The target is a UspA domain protein from Halobacteria.

Target sequence: MAVLAAVSGNKSPDDVVTVANNLAKAHGEELLVLHAISEESFEQRAESTDDYFRDDAVHDAKQVAQRIVKETLGNTDGVRLLGRIGTPASAILDTIEERNPTYIVIGSRKRTPVGKALLGSTTQSVMLHTDVPVVAVPEEE

Starting binder sequence: MDDLELVAEAGNVTVYFDEDLKVFEIYFSDPSLPLLLFVPLNEKAIELLRDFIAIYSSLSPEEVDEVVAKVEEVRERVEELRRR

Computed backbone of the complex, before any changes:
């Protein structure tokens, strides 16, 4: 069983990784950290770089996840790093289907304790299409 | 907050039901790292909610049971309405 953290790549250190790591340890489970490169970004790189294939984009996405985990936790020991091509929501949902995680951890906009969560399109799309609980980690603005 | 129903409050935990998304929203008011948990309407997810609250809140086992019972009442109500 595993806890899945999805990182946008825009923040490092990333509290998403911190929270997901704490959940994985508390439940004695593996930590999976996912980053997705968009189809558009892949296509742009493939047009501008000879011999740039989908496997290269997957590797590059995985390297982003690796960097964020290392910068947040100090190392990548015991963490499974994942890269995918797609929208963040599709990458998360595909990973849920393949890995069957216990929790999904993603970032969200900052919110008040009594207000409705300010959900991004990724968070809302994931929640509408999965039976897995979602942990939203507020981001500073 | 047109769509949020207050389901439970106990200790550092507040639970709402989001009618639009059909999920429970659980707020943890830890000052150092507040968290928001979204739990879909199914038995497995609600068991995970119980485990999550037991780990990340200061609630007694009785308080956890009371929160989960209120969550289940809402789930039962929503499932009954879907059958109409």

All structures and outcomes here are computed predictions, not measurements, and real binding may differ.

Q: The binder's F38, on strand 4, rests against the target's L119, M127 and V134, and F52, on helix 1, against the target's L23, Y103 and V135. What does F38Y + F52E do?

A: It is predicted to impair binding, so the starting design remains the parent sequence, the best so far. Y38 keeps the old contacts, while E52 hydrogen-bonds to target H27 and Y103 but leaves L23 and V135. A charge probably suits that hydrophobic patch poorly.

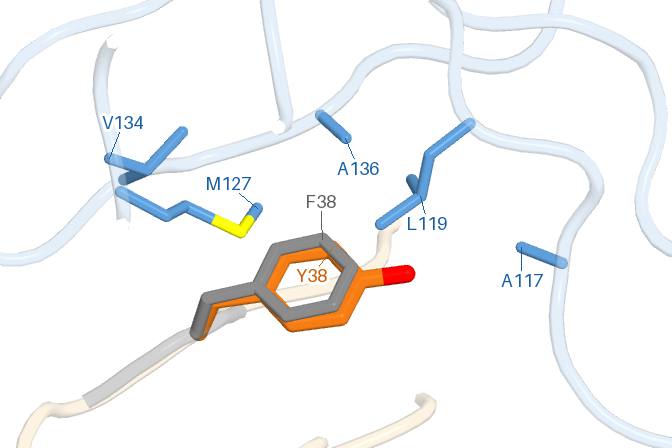
F38Y is shown near target L119, M127 and V134, with the old side chain gray, the new one orange and target residues blue. The close-ups each come from a single predicted structure, whose polar contacts are dashed; the discussion ignores those that don't recur across predictions.

Q: Binder Y27, on strand 3, touches target P113, and loop residue P40 lies against target D131, V132 and P133. How does Y27F + P40V fare?

A: It scores below the parent sequence. F27 still meets target P113, but V40 retains only D131. Helix 1 also loses contacts, which may contribute.

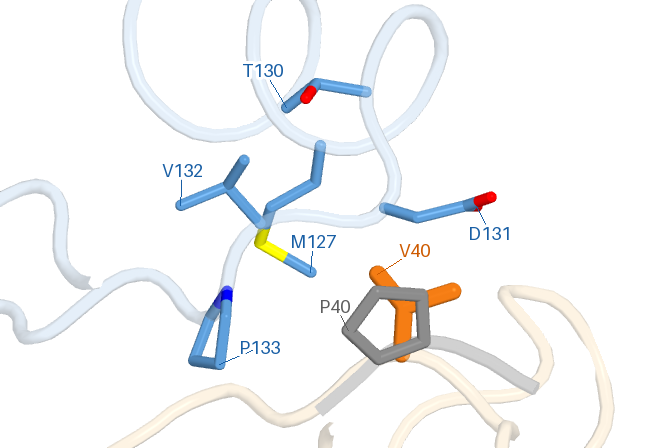
P40V is shown beside target D131, V132 and P133.

Q: The binder's loop residue L4 has no stable partner, while L36, on strand 4, touches target R111 and pairs backbones with target A136. What follows from L4E + L36N?

A: Predicted binding is about unchanged, and the parent sequence stays. E4 forms a salt bridge with target K116. N36 keeps the pairing and trades its packing for a hydrogen bond to target G115's backbone, so gains and losses may cancel.

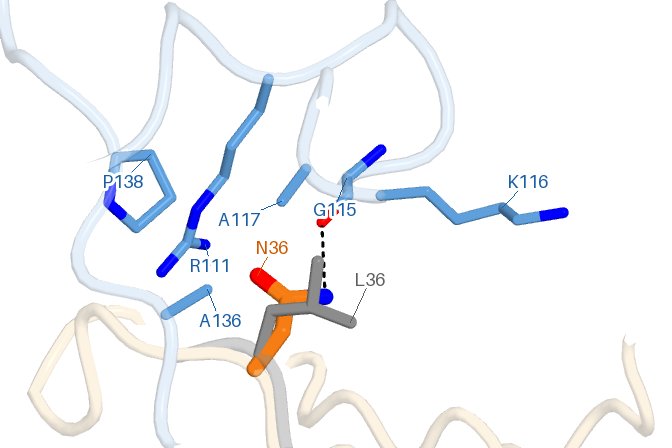
L36N is shown with target R111, G115 and A136.

Q: Binder Y27 meets target P113, and A45, on helix 1, meets target P133. What about Y27F + A45N?

A: This variant is predicted to improve binding and becomes the parent sequence. F27 has no lasting contact, while N45 stays on target P133 and hydrogen-bonds to the backbone of D131. That bond plausibly anchors the helix, though neither mutation is tested alone.

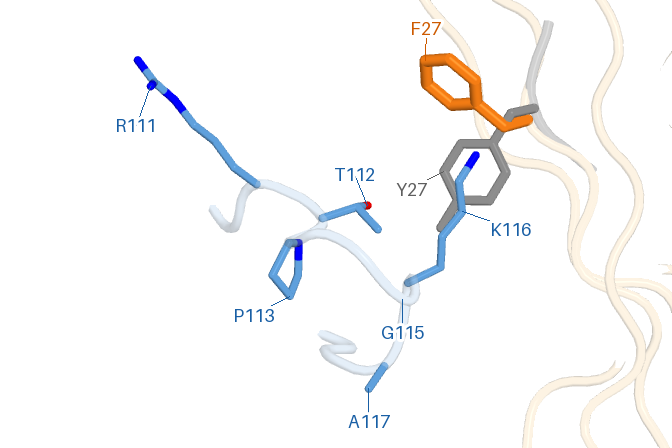
Y27F is shown near target P113.

Q: Binder L37, on strand 4, grazes target Y103 and P133 to V135, and Y56, on helix 1, hydrogen-bonds to target V19's backbone. How does L37G + Y56M compare?

A: It scores about level with the parent sequence and is not kept. G37 only skims the target, and M56 rests on target V19. Neither old side chain appears essential.

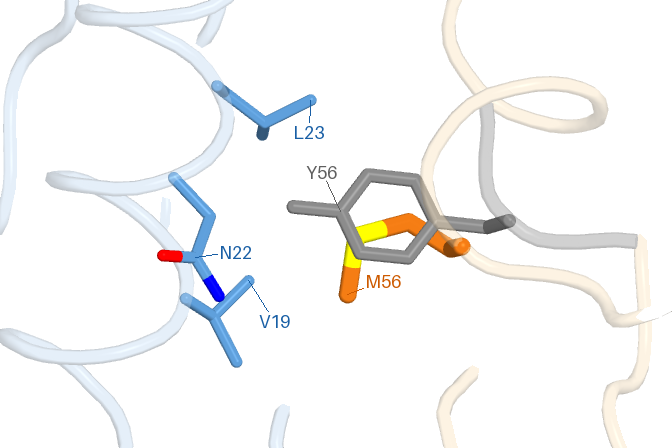
Y56M is shown with target V19, N22 and L23.

Q: Binder Y16, on strand 2, makes no consistent contact, and F52 covers target L23, Y103 and V135. What does Y16W + F52I do?

A: It is predicted to impair binding. W16 reaches target P113, but I52 loses target V135. The smaller, branched side chain may fill the patch less well than a ring.

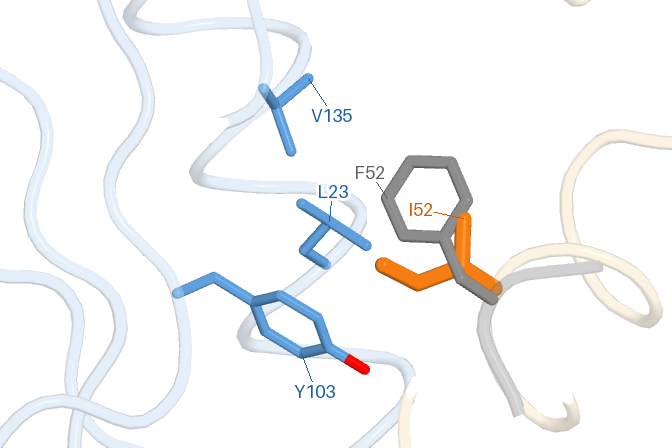
F52I is shown against target L23, Y103 and V135.

Q: Binder N45 bonds to target D131 and touches P133, while F52 occupies its hydrophobic patch. What happens with N45Y + F52K?

A: The variant scores far below the parent sequence. Y45 preserves the bond. K52 hydrogen-bonds to target H27 and Y103 but gives up L23 and V135, again suggesting that polar bonds cannot replace hydrophobic packing here. Bulk at position 45 may also hurt.

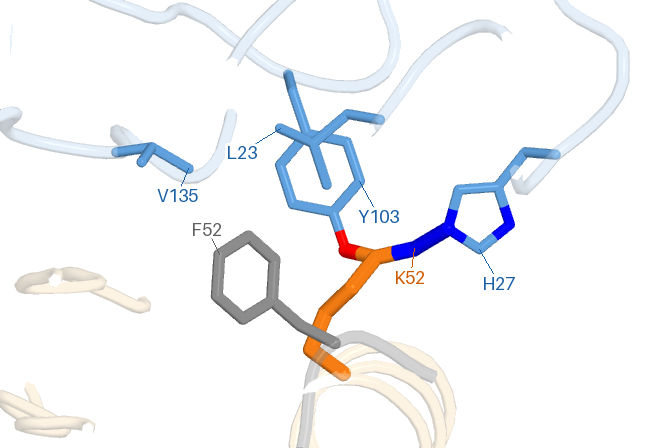
F52K is shown among target L23, H27, Y103 and V135.

Q: The binder's loop residue P34 leans on target P138, and L36 pairs with target A136. How does P34A + L36I fare?

A: It scores below the parent sequence. I36 maintains the pairing, while A34 only brushes target R111 and P138. Losing proline's packing and rigidity is a possible cause.

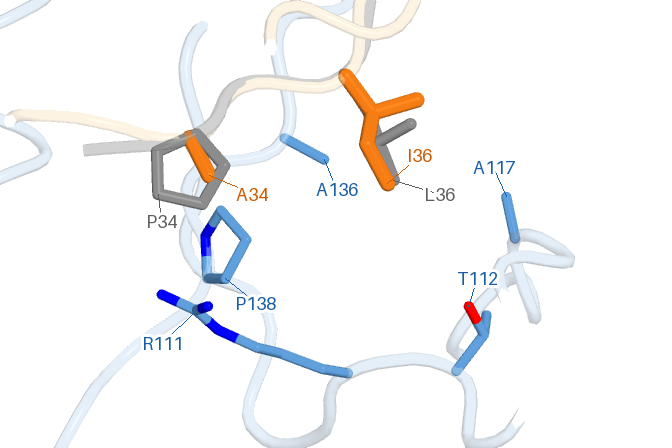
P34A and L36I are shown near target R111, A136 and P138.

Q: Binder P40 touches target D131, and I55, on helix 1, touches target A26 and H27. What follows from P40V + I55L?

A: The pair is predicted to improve binding and joins Y27F + A45N in the parent sequence. V40 scarcely reaches target D131, L55 retains only target A26, and binder P34 leaves target P138. These contacts do not explain the gain.

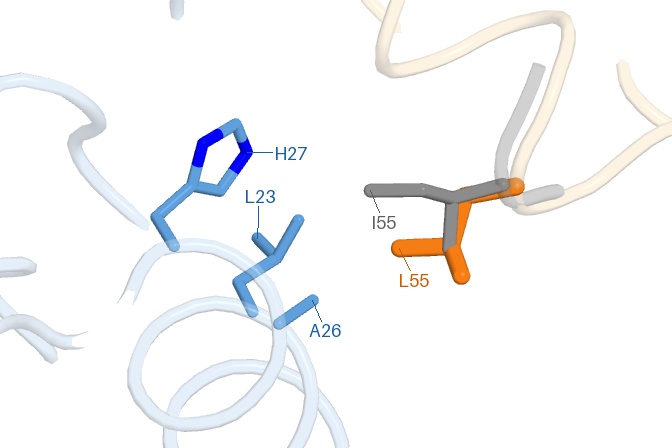
I55L is shown beside target L23, A26 and H27.

Q: The binder's loop residue L33 sits against target D15, and L36 pairs with target A136. What about L33Q + L36I?

A: Predicted binding hardly changes, and the parent sequence stays. Q33 moves to target V19, while I36 keeps the pairing and adds target R111. Isoleucine seems tolerable here, perhaps because the pairing uses only backbone atoms.

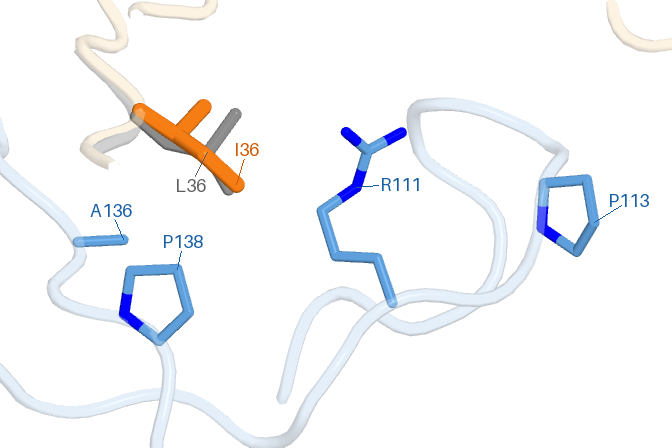
L36I is shown with target R111 and A136.

Q: Binder L4 now touches target V114, and N45 engages target D131 and P133. What does L4A + N45S do?

A: It is predicted to impair binding greatly. A4 loses contact, S45 touches target P133 without bonding to D131, and the binder shifts, taking its L35 off target V19 and V137. Serine may be too short to anchor the helix.

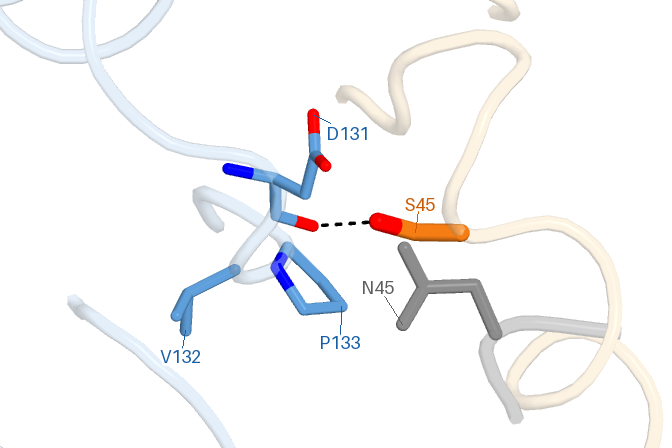
N45S is shown beside target D131, V132 and P133.

Q: Binder L36 and N45 hydrogen-bond to the target backbone at A136 and D131, respectively. How does L36F + N45R compare?

A: It scores far below the parent sequence. R45 keeps its bond, but F36 loses the pairing and merely grazes target V135 and A136. The larger side chains may keep strand 4 from seating properly.

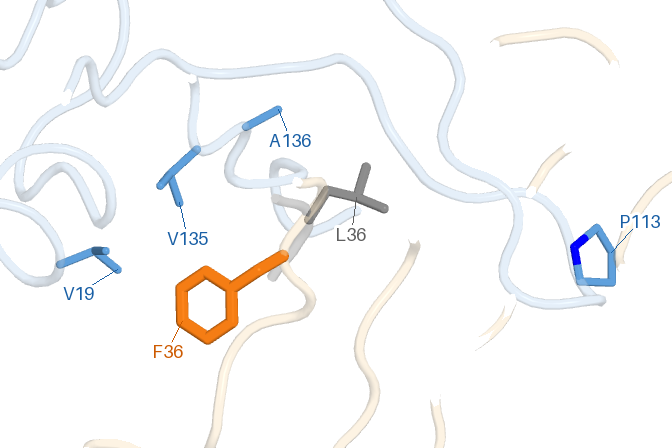
L36F is shown near target V135 and A136.

Q: Binder F38 nestles against target L119, T123 and M127 and pairs backbones with V134, while binder Y56 now touches target L23. What happens with F38G + Y56F?

A: The variant is predicted to impair binding severely. F56 still meets target L23, and G38 keeps the backbone bond but none of the ring's packing. The uncovered hydrophobic surface and a more flexible strand are likely reasons.

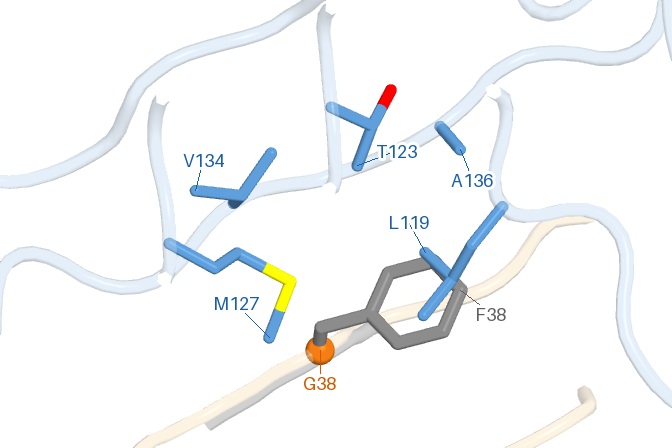
F38G is shown with target L119, T123, M127 and V134.

Q: Binder L33 contacts target D15, and V39, on strand 4, contacts target P133. How does L33F + V39T fare?

A: It scores below the parent sequence. Both new residues make only glancing contact, and the binder shifts so that its L35 replaces L36 in pairing with target A136. This slipped strand register probably fits less well.

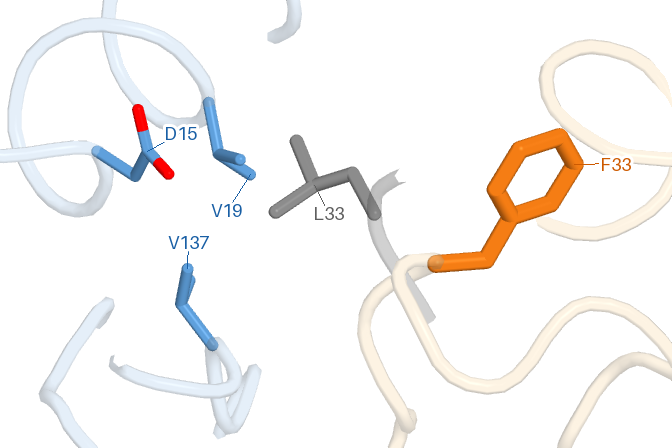
L33F is shown near target D15, V19 and V137.

Q: Binder M1, in the opening loop, touches target K116, and N45 engages target D131 and P133. What follows from M1H + N45W?

A: This variant scores far below the parent sequence. H1 has no stable partner. W45 retains the hydrogen bond, but binder V39 and L48 come off target P133, suggesting that the large ring crowds its neighbors.

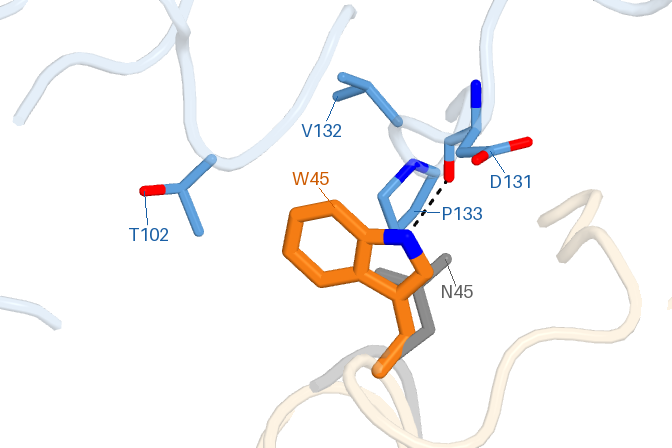
N45W is shown among target T102, D131 and P133.

Q: Binder L35, on strand 4, lies against target V19 and V137, and N45 bonds to target D131. What does L35V + N45A do?

A: It is predicted to impair binding sharply. The binder moves, the bond disappears, and both shortened side chains only skim the target. Each probably lacks the reach of the residue it replaces.

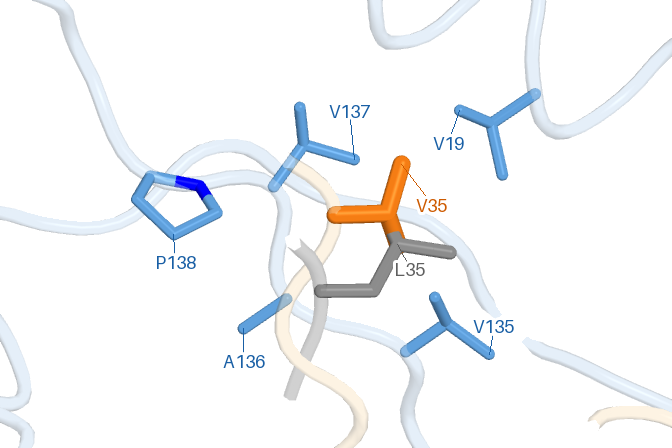
L35V is shown with target V19, V135 and V137.

Q: The binder's loop residue L21 lightly touches target L119, M127 and L128, and F52 covers target L23, Y103 and V135. What about L21Q + F52L?

A: It scores far below the parent sequence. Q21 hydrogen-bonds to the target backbone at A117 and L119, but L52 hardly reaches its patch, and the shifted binder loses its pairing with target A136. The new polar contacts apparently cannot compensate.

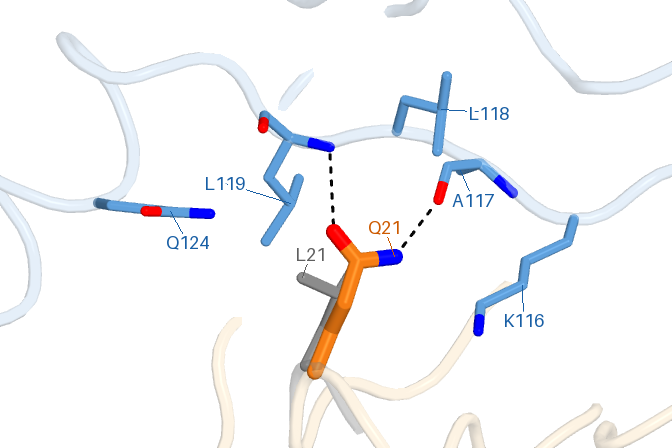
L21Q is shown near target A117 and L119, with the old binder laid onto the new pose.

The best design carries Y27F + P40V + A45N + I55L. It scores far above the start, and its interface is predicted with confidence.

Final sequence: MDDLELVAEAGNVTVYFDEDLKVFEIFFSDPSLPLLLFVVLNEKNIELLRDFIALYSSLSPEEVDEVVAKVEEVRERVEELRRR

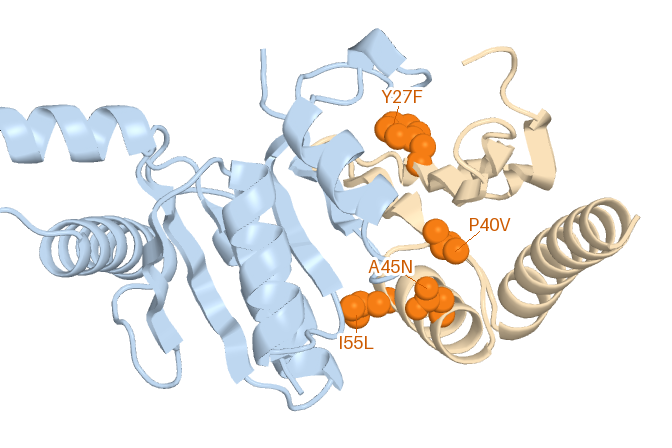
The final complex is shown with the target pale blue, the binder pale orange and the side chains that differ from the start as orange spheres.

For this target, the predictions favor a binder strand whose positions 36 and 38 pair with the target backbone at A136 and V134. Since mutations come in pairs, individual side-chain preferences are inferred. The strand appears to need leucine at 35 for target V19 and V137, and phenylalanine at 38 for target L119, T123 and M127. On the binder's helix, the predictions favor phenylalanine at 52 for target L23, Y103 and V135, and a compact asparagine at 45 that reaches target D131's backbone. Binder positions 37 and 56 seem more tolerant.

The changes to avoid in the binder, on these predictions, are charged or smaller residues at 52, removal of the ring at 38, shorter or much bulkier replacements for N45, and anything that disturbs the strand pairing.